A phenylalanine on a helix near the C-terminus of NrdR sits among valine, isoleucine and leucine side chains, in a greasy patch edged with charged residues. The target is this transcriptional repressor from Desulfatibacillum aliphaticivorans, and its partner is an 82-residue helical minibinder. All structures and binding effects described here are predicted by computer, and none is measured in a laboratory.

Target sequence: MKCPYCGETEDKVIDSRQGKEADVIRRRRECLSCSRRFTTYEKVEDMPLVIIKKDGRREVFNGEKVRAGMLRACEKRNISVHVIDEFIEQLERDLRETGEKEVPSHQVGEAIMNKLHELDDVAYVRFASVYREFKHVNDFISELKYLLKQQQKGGK

Starting binder: DPAERLRRFLEPLREIFRLLALIFFRGGGGDPERRRREERRFEEFMRRMAERLRRADGEDAQQEAFREAIHFLFRNLFEALQ

Predicted complex (target, then binder):
Amino acid sequence: MKCPYCGETEDKVIDSRQGKEADVIRRRRECLSCSRRFTTYEKVEDMPLVIIKKDGRREVFNGEKVRAGMLRACEKRNISVHVIDEFIEQLERDLRETGEKEVPSHQVGEAIMNKLHELDDVAYVRFASVYREFKHVNDFISELKYLLKQQQKGGK
Amino acid sequence: DPAERLRRFLEPLREIFRLLALIFFRGGGGDPERRRREERRFEEFMRRMAERLRRADGEDAQQEAFREAIHFLFRNLFEALQ
């Protein structure tokens, strides 16, 4: 590390301690040139997750925006808010696990639709009607026919 | 023909209503009198939408009208599924 006193870069670590939650390492260092001691902190780099919209715009992943959209789709449905919150936390973890800094927005939307389809058909259709931005009514009709066929197979 | 173009936009919305009714009223919520009330409310909404589009039709106006139709269906028809 560059010494804050003399500017030379060679030092030795003379002590290391973890923070209470092991998310920060505090190191005491001694400059090999001037013998002065200084403290450094190591932590995991905070990397924002970026969503690439269909039009090429970029925005940072916002769990509250996702939550608001899912809650709107679930209005007056018997769906626990805790299930939604757990899903959003898991979704963010899964997206970060890919190691990609940038994720296409369609990937986020498909994950949400798959979860809503698992939870409630009405919530699924409400979300899909807004999220998919059906430009043609026939695309929405096709989605509804698919959902109806799945209900018949599942005995719903 | 503007009238034909408007009709081609509006007719699929009736198909959407029919499909949603099959998905959500099927099996036990199928009171025929309630179904007729929902149909009447939907047709009234469609009439008002058609009148608005006659004054200012276009691709953007139709896309907005489609979104409004979907919100109407969920707010007014499927809230009765509670």
């Amino acid at each position: 590390m560059k010494c804050p006193y003399c500017g030379e870069t060679e030092d030795k670590v003379i002590d290391s301690r973890q923070g209470k939650e092991a998310d920060v390492i505090r190191r005491r260092r001694e400059c090999l040139s001037c013998s002065r001691r200084f403290t450094t902190y190591e932590k995991v780099e905070d990397m924002p997750l970026v969503i690439i919209k269909k039009d090429g715009r970029r925005e940072v992943f916002n769990g509250e925006k996702v939550r608001a959209g899912m809650l709107r789709a679930c209005e007056k449905r018997n769906i626990s808010v805790h299930v939604i919150d757990e899903f959003i936390e898991q979704l963010e973890r899964d997206l970060r696990e890919t190691g990609e800094k940038e994720v296409p927005s369609h990937q986020v939307g498909e994950a949400i639709m798959n979860k809503l389809h698992e939870l409630d058909d009405v919530a699924y259709v409400r979300f899909a009607s807004v999220y998919r931005e059906f430009k043609h009514v026939n695309d929405f009709i096709s989605e509804l026919k698919y959902l109806l066929k799945q209900q018949q197979k599942g005995g719903k | 023909d503007p009238a034909e173009r408007l009709r081609r936009f509006l007719e699929p919305l009736r198909e959407i209503f029919r499909l949603l009714a099959l998905i959500f009223f099927r099996g036990g919520g199928g009171d025929p009198e309630r179904r007729r009330r929902e149909e009447r409310r939907f047709e009234e909404f469609m009439r008002r939408m058609a009148e608005r589009l006659r004054r200012a039709d276009g691709e953007d106006a139709q896309q907005e009208a489609f979104r409004e139709a979907i919100h109407f269906l969920f707010r007014n028809l499927f809230e009765a599924l509670q």

Residues numbered above 82 belong to the target, and lower numbers belong to the binder unless marked otherwise. The central phenylalanine is F140. Binder helix 1 lies along V137, I141, L144 and L148, while helix 3 reaches F134, F140 and the neighboring target helix that carries V122, V125 and R126. Each variant is made from the baseline, the best design so far, and compared with it.

## Variant 1: three sites on helix 1

L13->F + L20->F + I23->N ranks worse than the starting design, which remains the baseline. In that design L13 only grazes V137, L20 rests on L144, and I23 fits against L144, L147 and L148 while its backbone hydrogen-bonds to Q151.

The model cannot place the variant with confidence, so its new contacts are unknown. Asparagine seems a poor match for a cluster of leucines, and the larger rings may crowd the interface, but no single substitution can be blamed.

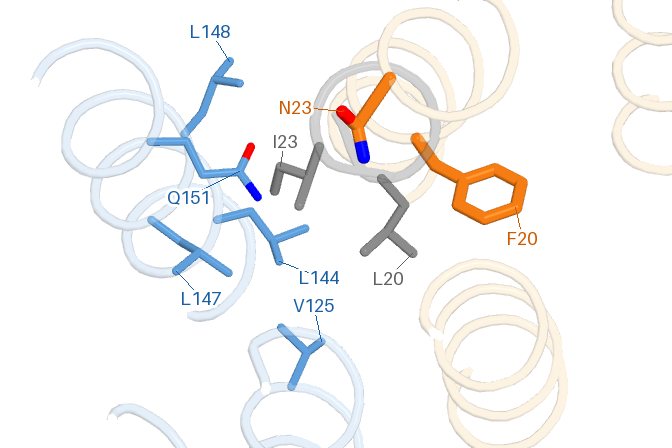
I23->N and L20->F laid onto the baseline pose near target L144, L147 and L148, with old side chains gray, new ones orange and target residues blue. The close-ups each come from a single predicted structure, whose polar contacts are dashed; the text follows the consensus of the predictions, so the two can differ.

## Variant 2: beside the target loop

Q63->F is disfavored by the calculation and is dropped. Q63, on helix 3, hydrogen-bonds to the backbone of F134 in a target loop. Phenylalanine cannot make that bond and brings a bulky ring to a polar spot. With no reliable pose for the variant, it is unclear which of these matters.

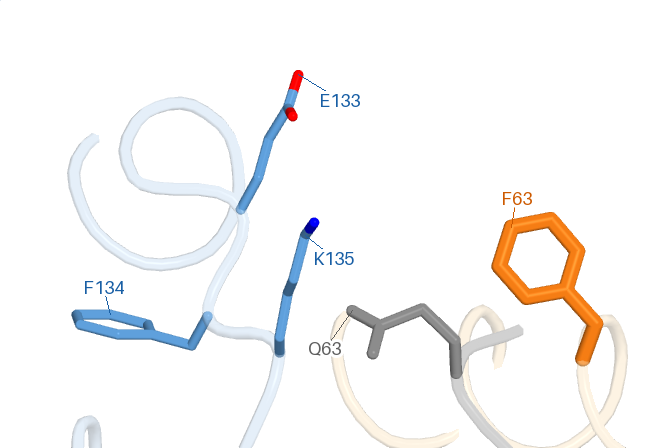
Q63->F laid onto the baseline pose beside target E133, F134 and K135.

## Variant 3: positions 19, 70 and 81

With L19->R + I70->T + L81->V, predicted affinity is lower, and the baseline stands. L19 lies against I141, L144 and K145, I70 against F140, and L81 against V122.

The variant has no dependable pose. Arginine would bring positive charge near K145, while threonine and valine offer less nonpolar surface than the residues they replace. Any of these could contribute.

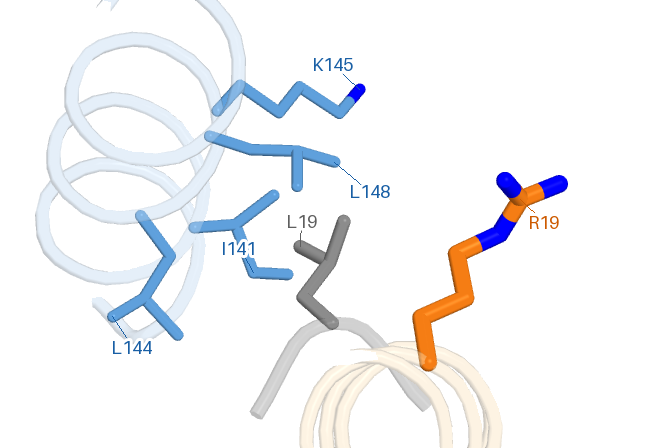
L19->R laid onto the baseline pose among target I141, L144, K145 and L148.

## Variant 4: the ring at position 74

F74->R makes the design less likely to bind, by the model, and is not kept. F74 extends from helix 3 to cover V125, R126 and S129. Arginine removes that flat nonpolar surface and would put a positive charge beside R126. The resulting pose is uncertain, but this lone substitution suggests that the ring is a useful part of the interface.

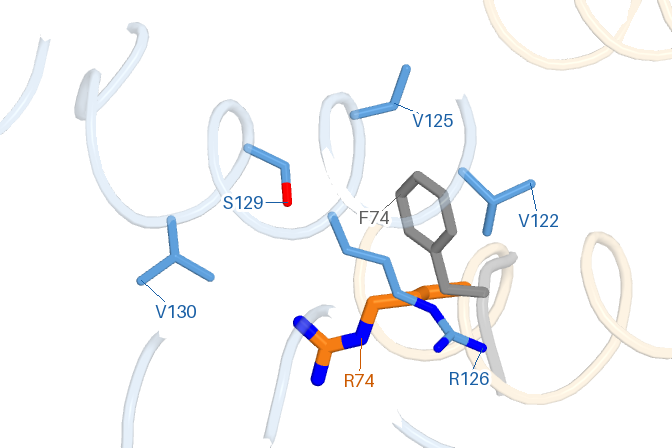
F74->R laid onto the baseline pose near target V125, R126 and S129.

## Variant 5: within helix 3

L73->I ranks better and becomes the baseline. Neither leucine nor isoleucine makes steady contact with the target here. The new contacts appear on helix 1, where F9 and P12 now touch F134 and E15 forms a salt bridge with K145. Moving the side-chain branch closer to the backbone may adjust how the binder's helices sit together, though the contacts do not establish a mechanism.

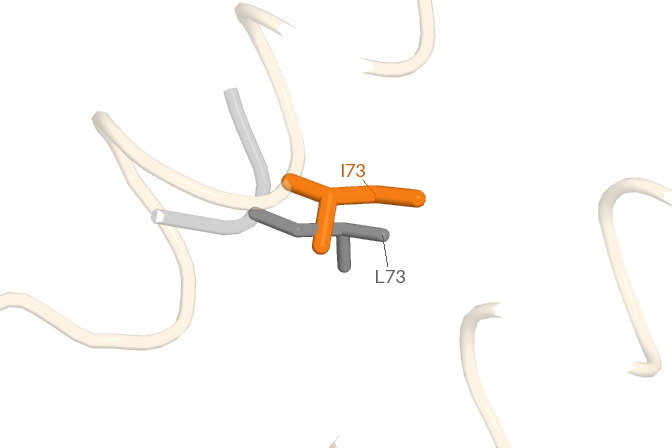
L73->I, with no target residue close enough to be drawn.

## Variant 6: a hydroxyl at position 24

F24->Y leaves predicted affinity about the same, so F24 stays. Either ring leans on V122 from the end of helix 1, and the added hydroxyl finds no target partner. The backbone hydrogen bond from I23 to Q151 disappears without an evident cost.

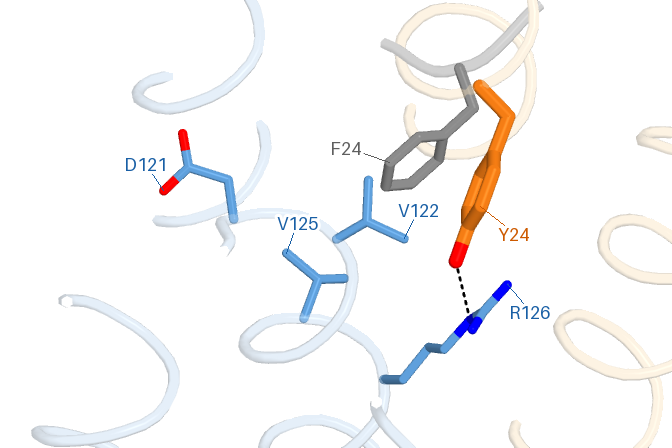
F24->Y beside target D121, V122, V125 and R126.

## Variant 7: positions 15, 23 and 82

E15->F + I23->E + Q82->Y ranks far worse and is discarded. In the baseline, E15 touches I141 and pairs with K145, I23 nestles among L144, L147 and L148, and the terminal Q82 touches the target's K76.

No trustworthy pose emerges. Phenylalanine cannot keep the salt bridge, and burying glutamate among leucines is usually costly. As in variant 1, a polar residue at position 23 accompanies a loss, but both times other substitutions share the suspicion.

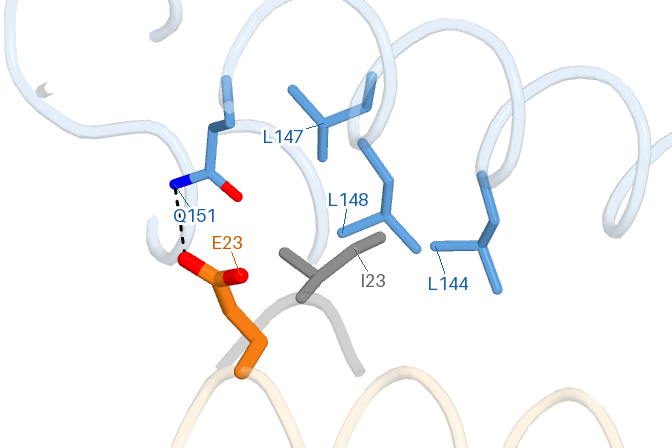
I23->E near target L144, L147, L148 and Q151.

## Variant 8: positions 12, 16 and 63

Predicted affinity is far higher with P12->E + I16->L + Q63->E, and all three enter the baseline. The binder shifts on the target. P12 touches F134 and V137, whereas E12 touches V137 and N138. L16 keeps the contacts of I16 with F140 and I141 but trades L144 for V137. E63 gives up the contact with E133 and the hydrogen bond to F134, with no steady replacement.

Elsewhere, F9 moves from F134 to V137, L13 settles on V137, and L19 picks up I141. The E15 salt bridge and the contact between L22 and L148 are lost.

Glutamate and leucine both suit a helix better than the proline and isoleucine they replace, so helix 1 may be more regular and better seated. The credit cannot be divided, however. The result does show that the hydrogen bond at position 63 is dispensable in this pose, which hints that the ring itself may be the trouble in variant 2.

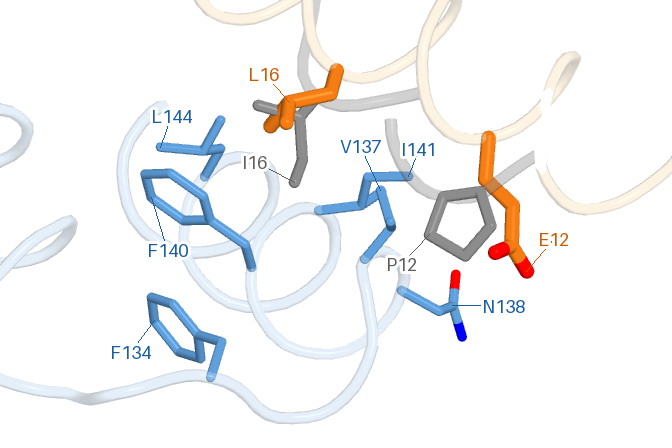
I16->L and P12->E against target V137, N138, F140 and I141.

## Variant 9: the rim at position 22

The calculation is about neutral on L22->R, and L22 is retained. The leucine now has no steady target contact, and arginine merely brushes L148 and Q152. R26 gains a hydrogen bond to Q151 and E63 touches K135, to no clear effect. This position is probably exposed enough to accept a charge.

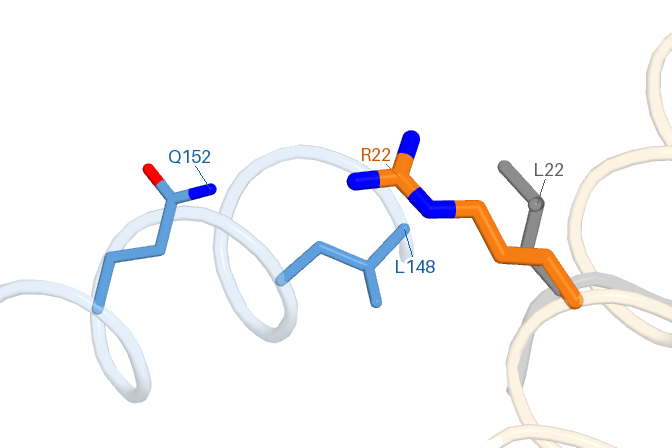
L22->R near target L148 and Q152.

## Variant 10: the charge at position 26

R26->K ranks about level with the baseline and is not adopted. R26, at the tip of helix 1, forms a salt bridge with D121 and touches Q151, while lysine holds neither contact steadily. Exposed salt bridges compete with water and often contribute little, which may be the case here.

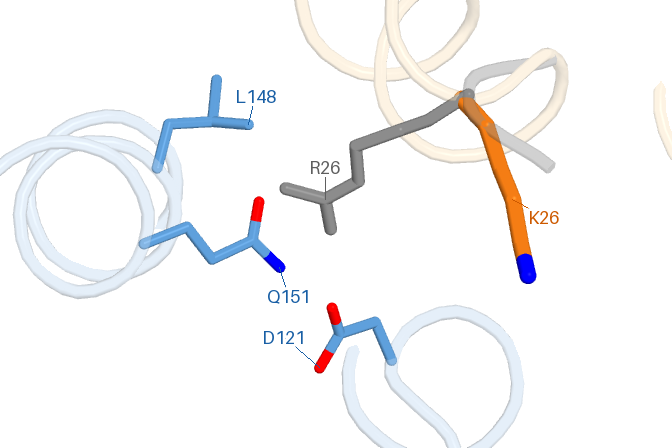
R26->K near target D121, L148 and Q151.

## Variant 11: near the end of helix 3

F78->D is favored by the calculation and joins the baseline. F78 lies against the target's K76, in a loop, whereas D78 forms a salt bridge with R126. On helix 1, E12 also gains contact with I141.

The target's K76, R77 and R126 make this edge positively charged, so a small acid plausibly suits it better than a large nonpolar ring. Because the substitution is made alone, the gain can be assigned to it.

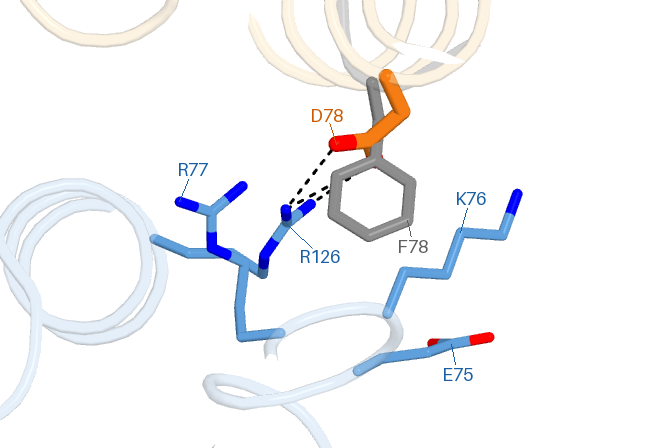
F78->D near the target's K76, R77 and R126.

## Variant 12: positions 18, 22 and 70

R18->Y + L22->Q + I70->Y is far less likely to bind, by the model, and is set aside. Position 18 has no steady target contact before or after, and Q22 rests on L148, which L22 only skims. Y70 keeps the contact of I70 with F140 and also reaches S129, forming a hydrogen bond.

F74 now touches F140, but F66 loses it and L20 loses V125. The larger tyrosine may disturb the packing around F140, although the other substitutions are not excluded. A new hydrogen bond is no guarantee of a better prediction.

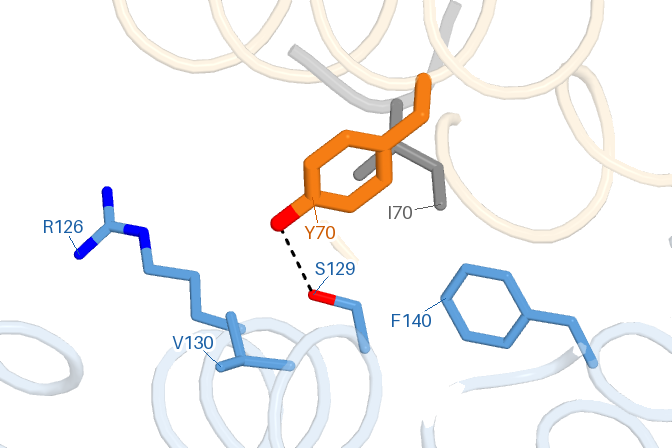
I70->Y among target R126, S129, V130 and F140.

## Variant 13: the charge at position 12

E12->Q makes little difference to predicted affinity, so E12 stays. Glutamine keeps the contacts with V137 and I141 and adds N138. The negative charge therefore seems unimportant, and any benefit from this position in variant 8 may come from replacing proline.

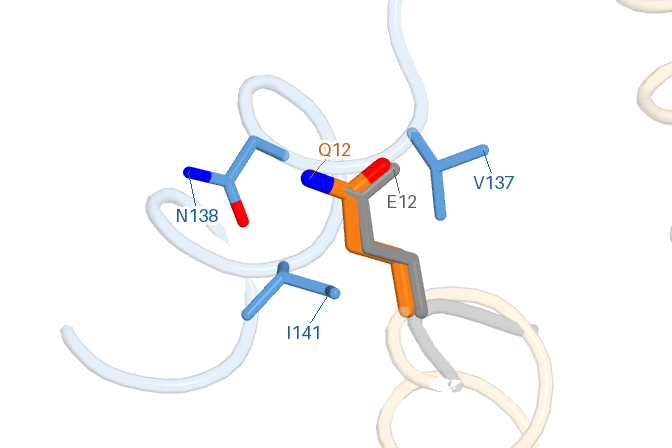
E12->Q beside target V137, N138 and I141.

## Variant 14: position 22 revisited

L22->R, now in the baseline containing D78, again ranks about the same and is left out. Leucine skims L148, and arginine skims L148 and Q152. Neither engages the target closely, in keeping with a tolerant rim position.

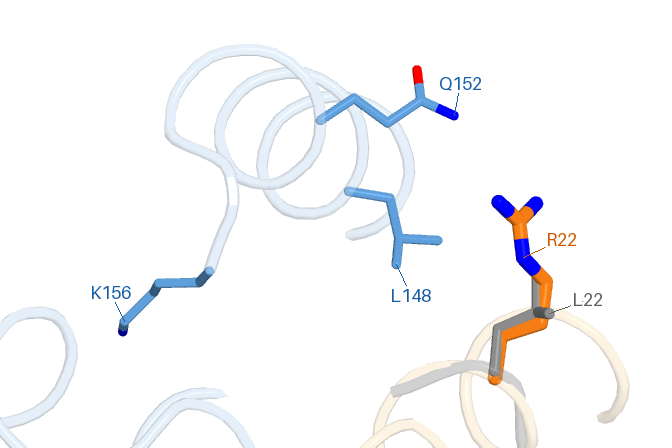
L22->R near target L148, Q152 and K156.

## Variant 15: position 24 revisited

With F24->Y, the design is about as likely to bind, by the model, and the baseline is unchanged. The ring still sits on V122. This time the hydroxyl hydrogen-bonds to R126, and F74 gains contact with F140. The new bond may do little more than replace bonds to water.

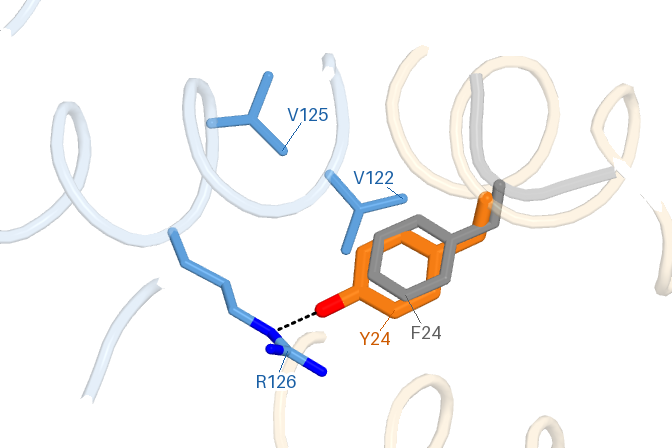
F24->Y beside target V122, V125 and R126.

## Variant 16: position 26 revisited

R26->K is neither favored nor disfavored to any clear degree, and R26 remains. Lysine loses the salt bridge with D121 but still touches Q151 and now hydrogen-bonds to it. As in variant 10, the pairing with D121 looks optional.

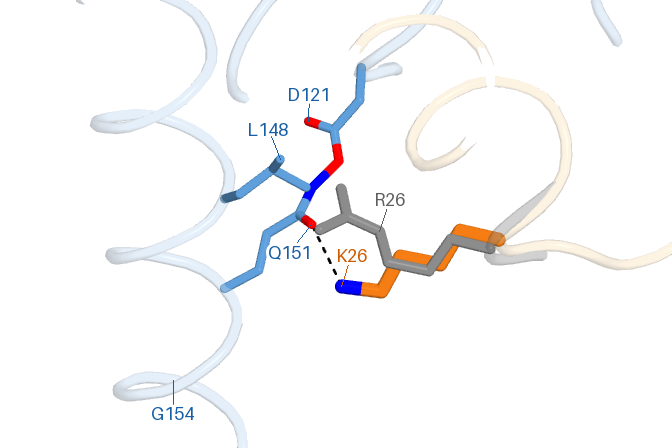
R26->K near target D121, L148 and Q151.

## Variant 17: the side chain at position 13

Predicted affinity hardly moves with L13->V, and L13 is kept. Leucine packs against V137, which the shorter valine only just reaches. F9, E12, L16 and F66 also surround V137 in the baseline, perhaps making this contact easy to spare.

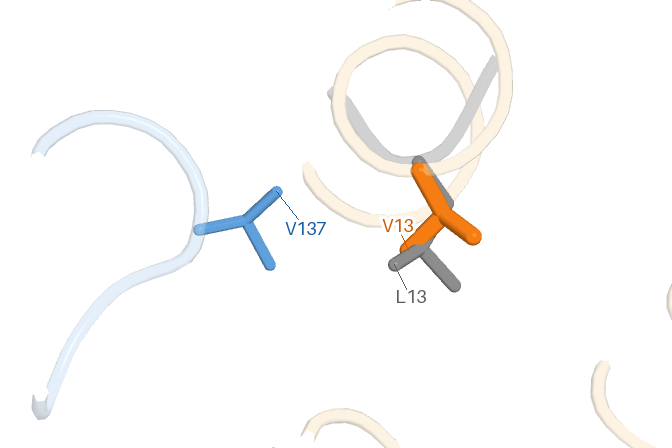
L13->V beside target V137.

## The resulting design

The best design overall is variant 11, which carries P12->E + I16->L + Q63->E + L73->I + F78->D. It ranks far better than the start, and its interface is predicted with confidence.

Final binder: DPAERLRRFLEELRELFRLLALIFFRGGGGDPERRRREERRFEEFMRRMAERLRRADGEDAQEEAFREAIHFIFRNLDEALQ

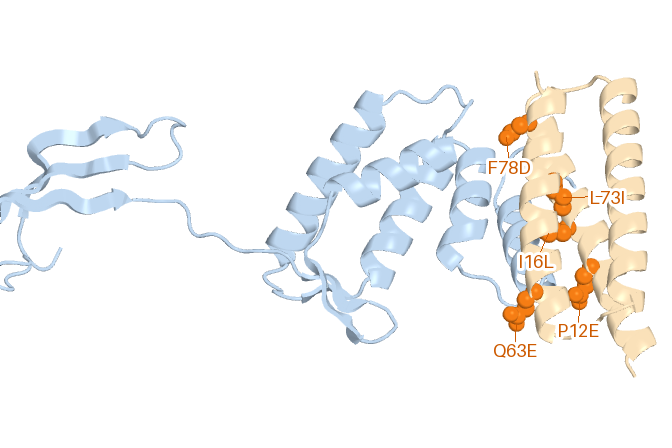
The whole final complex, with the target pale blue, the binder pale orange and the side chains that differ from the start as orange spheres.

## What this target wants

The predictions favor continuous nonpolar cover over the patch around F140. From helix 1, L16 meets V137, F140 and I141, L19 meets I141 and L144, L20 meets V125 and L144, and I23 spans V122, V125, L144 and L148. From helix 3, F66 covers F140 and the stretch from F134 to V137, I70 meets F140, and F74 covers V125, R126 and S129. That means aliphatic side chains at 16, 19, 20, 23 and 70 and aromatic rings at 66 and 74, although only position 74 is tested alone.

At the basic edge, the calculation favors aspartate at 78, facing R126. The final model also pairs E15 with K145 and E59 with K135. Isoleucine at 73 helps without steady target contact, and the largest gain comes with E12, L16 and E63 together. Positions 12, 13, 22, 24 and 26 tolerate the alternatives tried singly, and extra hydrogen bonds there bring no clear predicted benefit.

The predictions argue against arginine at 74 and phenylalanine at 63. With less certainty, since the evidence comes from combined substitutions, they also discourage polar or charged residues at 19 and 23, a ring at 20, and either threonine or tyrosine at 70.